The binder covers a largely helical surface of a bacterial DUF86 domain-containing protein, where hydrophobic side chains lie among charged and polar ones, next to a short stretch of loop.

Target sequence: MARGPRLGPIGDAVTQIQSFVRGQSREDFCRDAKTVKAVMADLAVIGEAAGHIPDDVISSHPEVPWALMKAMRNRIVHVYFDVDPRIVWDTLQQDLPVLVEALRRLLEASGSSGDS

The binder is a 126-residue nanobody (VHH), starting from this sequence: QVQLVESGGGLVQAGGSLRLSCAVSGRTSGFRAVGWFRQAPGKEREFVATIYWSGGSTLYADSVKGRFTISRDTAKNMVFLQMNSLKIEDTALYYCAVVPLFGLYDPYDEDSYPYWGQGTQVTVSS

Structure prediction before any mutation:
């Protein structure tokens, strides 16, 4: 009956990122190579999972940057050894809240009310 | 599918002011940042200023700091560059460019901007 999108991995990765960086300043994050790598891994999970979202969900929710999320996975693989942690931090601060709000609305529209 | 249209360029005397506008349109995603770059004849294109869409934080090249102000109108998807105390060295073709959401892009690096306008000419005369 419920044929909603497979959003679990995206939501789980977002939650992990938020947990990893909780309480950190920009400077704390940039000095914490382990956390930077963990965040990059979860961004790649988000991008990979975005590639599995059904086309009808993508078309119905153009406010979510599905194509950009999918492309992000490939970008991460390309820059894996030489990422500037400031750029990663900017992505978290500027883009992640937009994704969080979009996912919240998507789950509410599909009738899902469980934990993410 | 982002389109950018610059306007407001022209001829101005040294010490004068101009205000550039950039209208950003697109259907699928919001913007992380909108930046201005410029290219003088025979020179490489260089960073001028950028503004983050969500929080309004700004970045400026040292050469324009204190003279130029970048601002945005989120309701109209427009970005403005107020250029004061113009110098002959500010003569260039000025481009706006956009970083969409979810880019791992460096705002100072032109190669990090996937979408560009056609440019608007600013000519500063003595």
């Amino acid at each position: 009956m419920a044929r909603g999108p497979r959003l679990g991995p995206i939501g789980d990765a977002v939650t992990q990122i938020q947990s990893f960086v909780r309480g950190q300043s920009r400077e704390d994050f940039c000095r914490d190579a382990k956390t930077v790598k963990a965040v990059m891994a979860d961004l790649a999970v988000i991008g990979e999972a975005a590639g599995h979202i059904p086309d009808d969900v993508i078309s119905s929710h153009p406010e979510v940057p599905w194509a950009l999320m999918k492309a992000m996975r490939n970008r991460i693989v390309h820059v894996y050894f030489d990422v500037d942690p400031r750029i990663v931090w900017d992505t978290l601060q500027q883009d992640l809240p937009v994704l969080v709000e979009a996912l919240r609305r998507l789950l509410e529209a599909s009738g899902s009310s469980g934990d993410s | 599918q982002v389109q950018l249209v610059e306007s407001g360029g022209g001829l101005v005397q040294a010490g004068g002011s101009l205000r550039l506008s950039c209208a950003v349109s697109g259907r699928t995603s919001g913007f992380r940042a909108v930046g201005w770059f410029r290219q003088a004849p025979g020179k490489e294109r260089e960073f001028v200023a950028t503004i983050y869409w969500s929080g309004g934080s700004t970045l400026y090249a040292d050469s324009v700091k204190g003279r130029f102000t970048i601002s945005r109108d989120t309701a109209k998807n427009m970005v403005f560059l107020q250029m004061n105390s113009l110098k002959i060295e500010d003569t260039a073709l000025y481009y706006c460019a956009v970083v969409p959401l979810f880019g791992l892009y460096d705002p100072y690096d032109e190669d990090s901007y996937p979408y560009w306008g056609q440019g608007t000419q600013v000519t500063v005369s003595s």

The structures are computed rather than measured, and so is every verdict on whether an edit strengthens, weakens or preserves binding. Numbering is sequential along each chain and follows no antibody scheme.

In the starting model, the binder's CDR3 supplies most of the interface, with Phe102 among the target's hydrophobic residues and Leu101 and Leu104 on either side. Arg32 in CDR1 and Tyr52 in CDR2 meet a polar patch formed by target Asp90, Gln94 and Asp95. Each mutant is made from, and compared with, the best design so far, called the reference.

## Mutant 1: L101A+F102I+D106L

The L101A+F102I+D106L variant is predicted to bind the target far worse. In the reference, Leu101 rests against target Asp95 and Val98, Phe102 against Pro65, Leu68, Met69, Met72, Asp95 and Leu99, and Asp106 against Ile87. The mutant cannot be placed reliably on the target. Shrinking two hydrophobic side chains probably costs packing, though the three CDR3 edits cannot be separated.

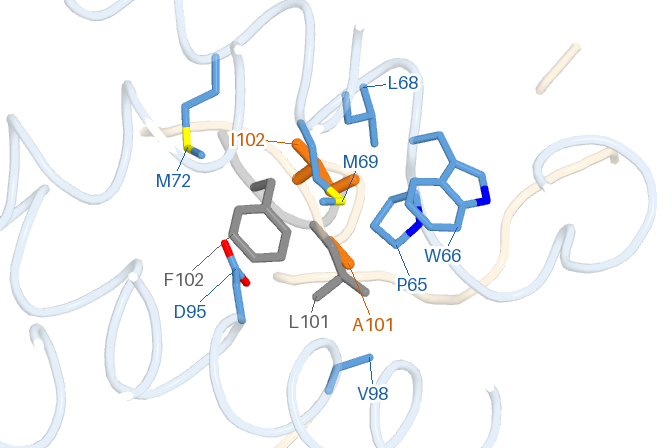
F102I and L101A laid onto the reference pose, with old side chains gray, new ones orange and target residues, including Leu68, Met72 and Val98, blue. Throughout, dashed lines are the polar contacts of just the one model drawn; some don't hold up in repeat predictions, and the text doesn't count them.

## Mutant 2: R32P+Y52R+G55S

For R32P+Y52R+G55S, the prediction is far weaker binding. Binder Arg32 normally forms a salt bridge with target Asp95, Tyr52 hydrogen-bonds to Asp90, and both lean on Gln94, which binder Gly55 only grazes. No dependable pose emerges, plausibly because both partners of the polar patch change at once.

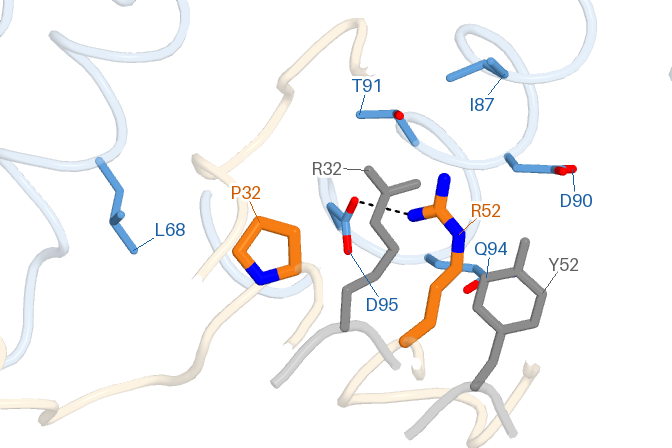
Y52R and R32P near target Asp90, Gln94 and Asp95.

## Mutant 3: G30S+R32Y+Y52R

Against the reference, G30S+R32Y+Y52R loses heavily on predicted affinity. Binder Gly30 has no steady contact to lose, but a neutral tyrosine at 32 cannot keep the salt bridge to target Asp95. With the pose uncertain, we cannot tell what the new Arg52 does.

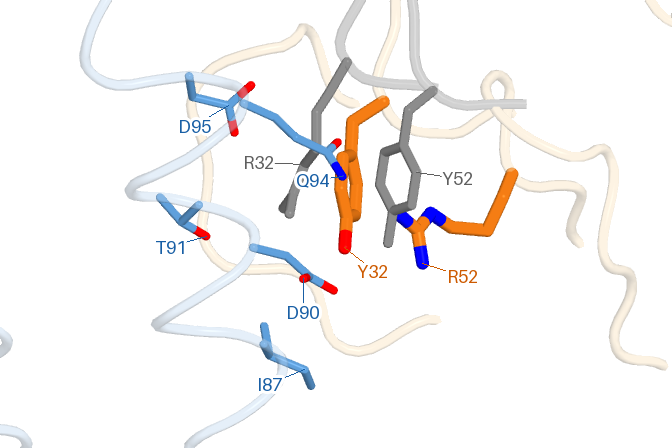
R32Y and Y52R beside target Asp90, Thr91, Gln94 and Asp95.

## Mutant 4: R32Y+Y52R+G55S

Introducing R32Y+Y52R+G55S into the binder lowers its predicted affinity. The same partners of target Asp95 and Asp90 are replaced, now with the added serine in CDR2. The drop is smaller, but there is no trustworthy pose to explain why.

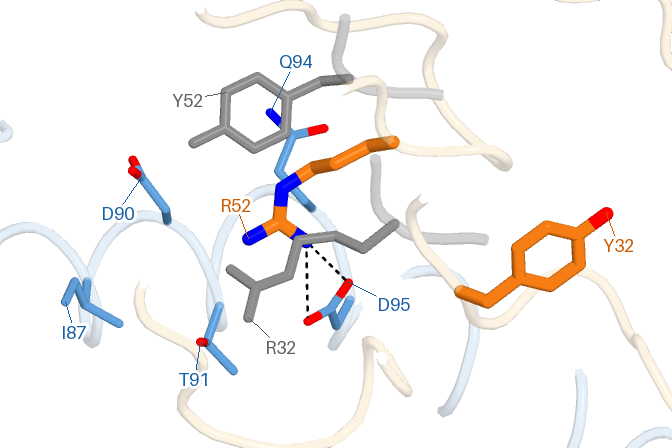
Y52R and R32Y with target Ile87, Asp90, Gln94 and Asp95.

## Mutant 5: Y52R

Y52R alone seems to hurt modelled binding badly. The tyrosine's hydrogen bond to target Asp90 and its ring against Gln94 are removed, and the binder finds no convincing placement. Arginine might look suited to an acidic patch, but in this background, with binder Arg32 already there, opposite charge is apparently not enough.

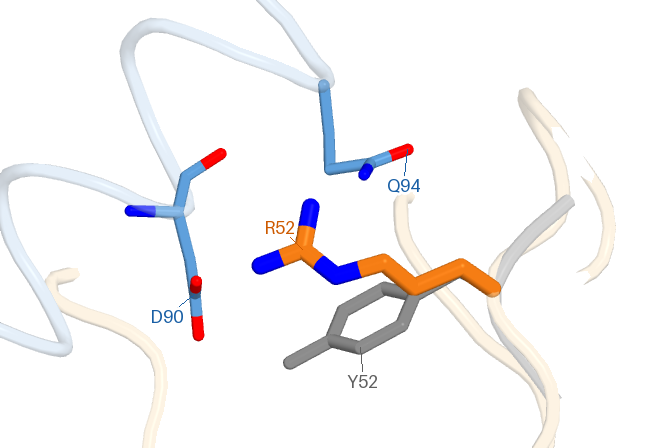
Y52R laid onto the reference pose, next to target Asp90 and Gln94.

## Mutant 6: S29L+Y52R+L101H

The S29L+Y52R+L101H variant is expected to bind worse. Binder Ser29 only brushes target Pro65 and Leu68, while histidine puts a more polar group where Leu101 meets Asp95 and Val98. The pose is again unresolved, and Y52R could account for the loss by itself.

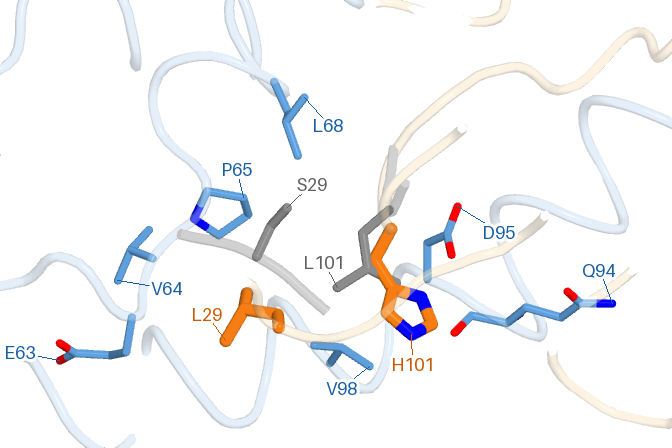
L101H and S29L near target Pro65, Leu68, Asp95 and Val98.

## Mutant 7: F102D

For F102D, the computed call is far worse. The binder's aromatic ring, lodged among target Leu68, Met69, Met72 and Leu99, gives way to a short carboxylate, and no reliable complex results. The likely costs are lost hydrophobic packing and a negative charge buried near target Asp95.

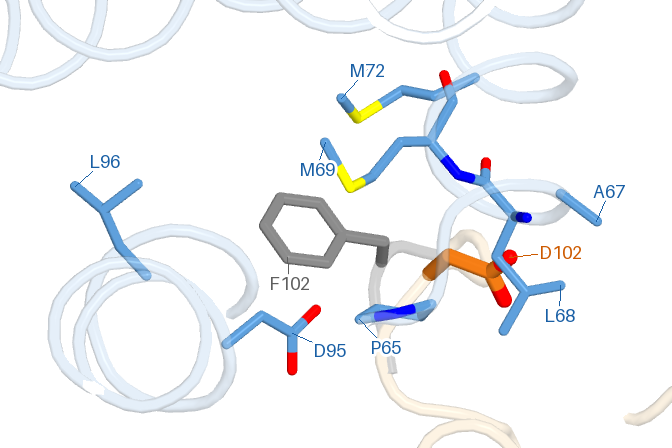
F102D laid onto the reference pose, among target Leu68, Met69, Met72 and Asp95.

## Mutant 8: Y105R

Against the reference, Y105R wins on predicted affinity. Tyr105 in CDR3 makes only glancing contact with target Arg75 and Ile87. Its replacement sits close to Arg75, a like-charge pairing that does not explain the gain. Elsewhere, binder Phe102 adds contacts with target Thr91 and Leu96, and Leu101 with Pro65, while Leu104 leaves Ile87. The benefit may therefore come from how the loop settles. Y105R is carried forward in the new reference.

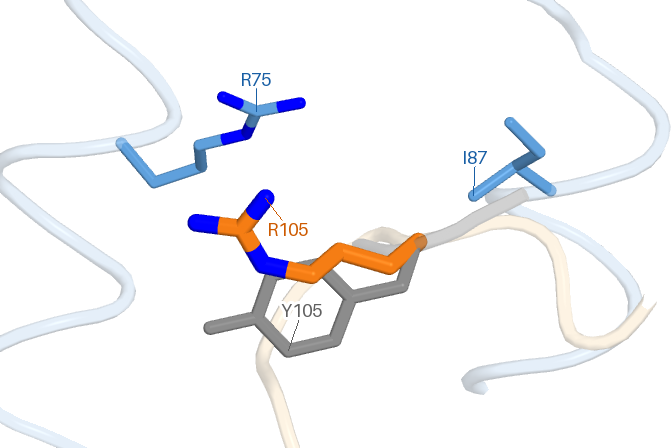
Y105R beside target Arg75 and Ile87.

## Mutant 9: G30S

Introducing G30S lowers the binder's predicted affinity. In this reference, Gly30 of CDR1 skims target Pro65 and Leu68, whereas serine holds no lasting contact. Binder Arg27 gains a contact with target Pro62, and Tyr52 recovers its hydrogen bond to Asp90, so the contacts hardly explain the loss. Perhaps the loop benefits from glycine's backbone freedom.

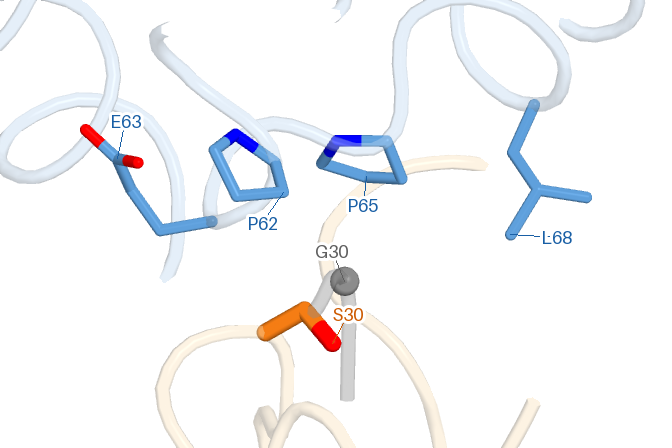
G30S near target Pro62, Glu63, Pro65 and Leu68.

## Mutant 10: Y52R+V99I+D109A

Y52R+V99I+D109A seems to hurt binding in the model. Arg52 lies against target Gln94, as the tyrosine does, and adds a hydrogen bond to it. Binder positions 99 and 109 have no stable target contact before or after. Binder Arg32 gains a salt bridge with target Asp90 and a hydrogen bond to Gln94, and Leu104 gains a backbone hydrogen bond to Arg75. These extra polar contacts leave the loss unexplained.

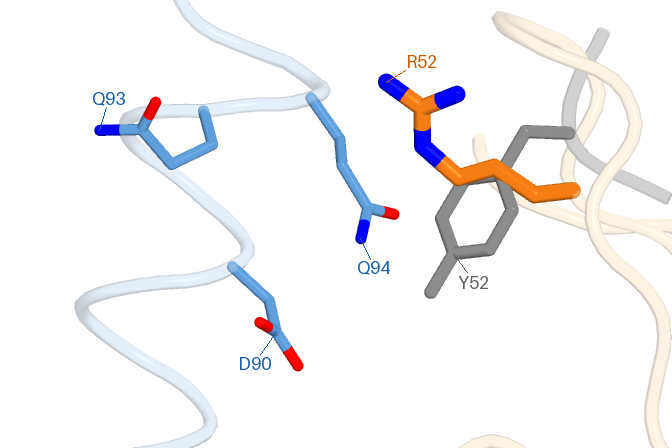
Y52R with target Asp90, Gln93 and Gln94.

## Mutant 11: R27I+R32Y+Y52R

The R27I+R32Y+Y52R variant is predicted to bind far better. Binder Arg32 engages target Asp90 and Asp95 in the reference, but Tyr32 makes no steady contact. Arg52 takes over the salt bridge to Asp95 while lying along Gln94. Position 27 has no regular target partner either way. Meanwhile binder Phe31 settles onto target Pro65, Val98 and Leu99, as Leu101 gives up Pro65 and Val98 and Phe102 gives up Pro65.

One reading is that Arg52 pays off once Arg32 vacates the acidic patch. Yet the same pair loses in mutants 3 and 4, so Arg105, Ile27 or the absence of the added serines presumably matters too. No single edit can take the credit, and all three join Y105R in the reference.

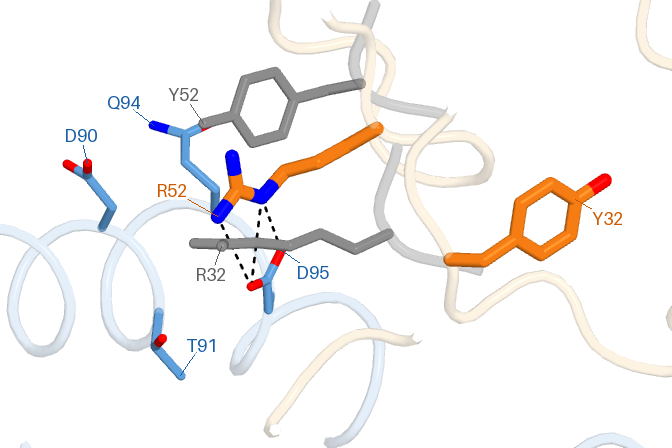
Y52R and R32Y near target Asp90, Thr91, Gln94 and Asp95.

## Mutant 12: G55K

For G55K, the prediction is no real difference. Binder Gly55 just reaches target Val98, while lysine lies against Gln94. This CDR2 position appears to have room for a long side chain without profiting from it, and the reference keeps glycine.

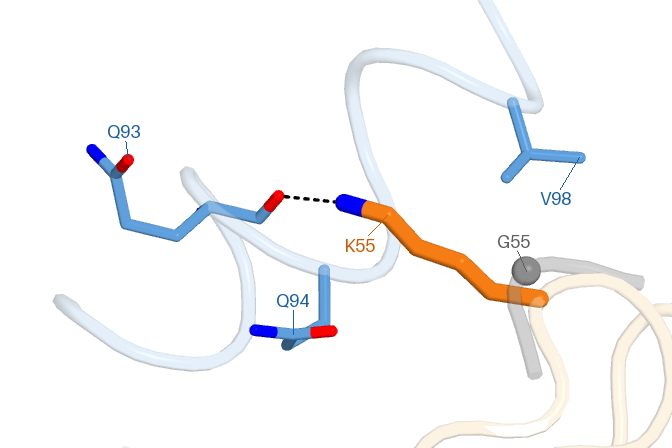
G55K beside target Gln93, Gln94 and Val98.

## Mutant 13: R105Y

Against the reference, the reversion R105Y loses heavily on predicted affinity. Both side chains lean on target Arg75. Tyrosine removes the like-charge pairing, and binder Leu104 even gains a contact with target Val88, so the contacts do not account for the result. Still, single edits in both directions now favor arginine at 105.

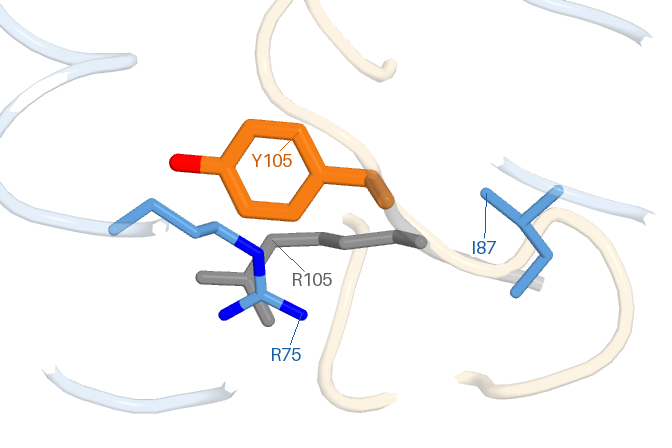
R105Y next to target Arg75 and Ile87.

## Mutant 14: F31L+G103N+L104S

Introducing F31L+G103N+L104S sharply lowers predicted affinity. In the reference, Phe31 covers target Pro65, Val98 and Leu99, Gly103 makes a backbone hydrogen bond to Arg75, and Leu104 sits against Ile76 and Thr91. The mutant has no well-defined pose. A smaller side chain at 31, a less flexible backbone at 103 and a polar group at 104 could each contribute.

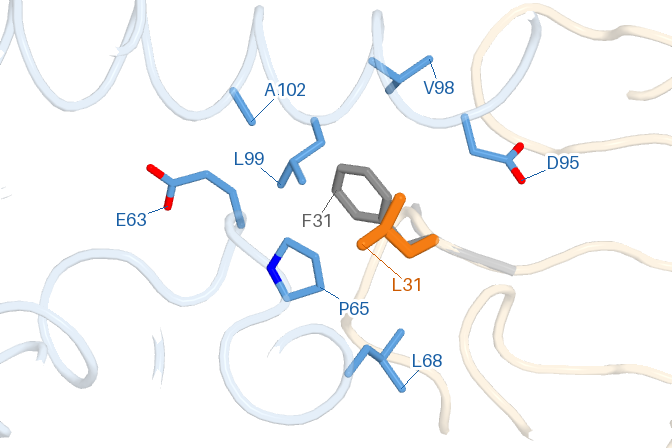
F31L laid onto the reference pose, near target Pro65, Val98 and Leu99.

## Mutant 15: L104N

L104N seems to hurt modelled binding severely. Asparagine is close to leucine in size, but its amide is probably a poor match for target Ile76 and the methyl group of Thr91. The binder can no longer be placed with confidence, and the reference keeps Leu104.

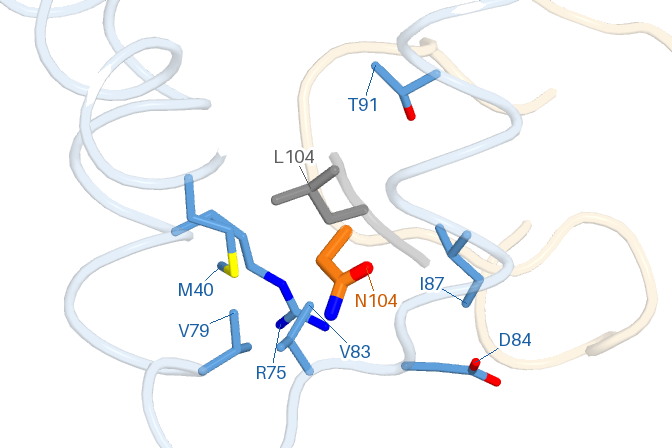
L104N laid onto the reference pose, with target Arg75, Ile87 and Thr91.

## The resulting design

The best design overall is mutant 11, which carries R27I+R32Y+Y52R+Y105R. It is predicted to bind far better than the start, with a confidently modelled interface.

Final sequence: QVQLVESGGGLVQAGGSLRLSCAVSGITSGFYAVGWFRQAPGKEREFVATIRWSGGSTLYADSVKGRFTISRDTAKNMVFLQMNSLKIEDTALYYCAVVPLFGLRDPYDEDSYPYWGQGTQVTVSS

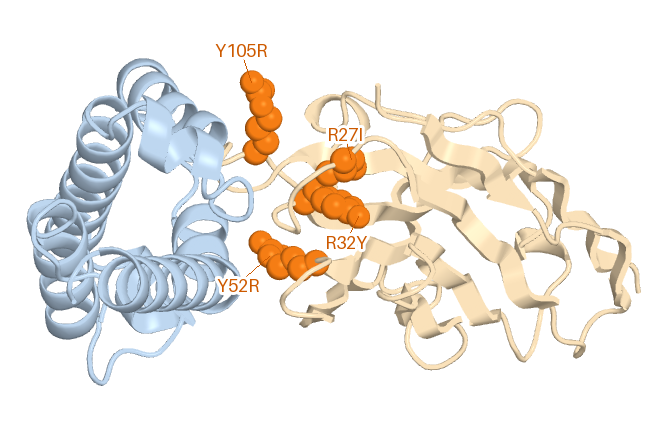
The whole final complex, with the target pale blue, the binder pale orange and side chains that differ from the start as orange spheres.

## What this target wants

The predictions favor a hydrophobic center on the binder. Phe102 lies against target Met72, Thr91, Leu96 and Leu99, and Leu104 against Ile76 and Thr91, and single edits support keeping both nonpolar. Binder Phe31 adds an aromatic contact with target Pro65, Val98 and Leu99, Pro100 meets Leu68, Leu101 meets Asp95, and Gly103 makes a backbone hydrogen bond to Arg75, though none of these four is tested alone.

At the polar patch, the favored designs give target Asp95 one arginine partner. The best uses Arg52, together with Tyr32 and Ile27, while binder Ser57 hydrogen-bonds to target Gln94. Arginine is also preferred over tyrosine at 105, despite the nearby target Arg75, and position 55 tolerates lysine without gain.

The predictions argue against charged or polar replacements at 102 and 104, serine at 30, and Y52R while Arg32 remains. Even with Arg32 replaced, Arg52 is favored only in the full combination found here.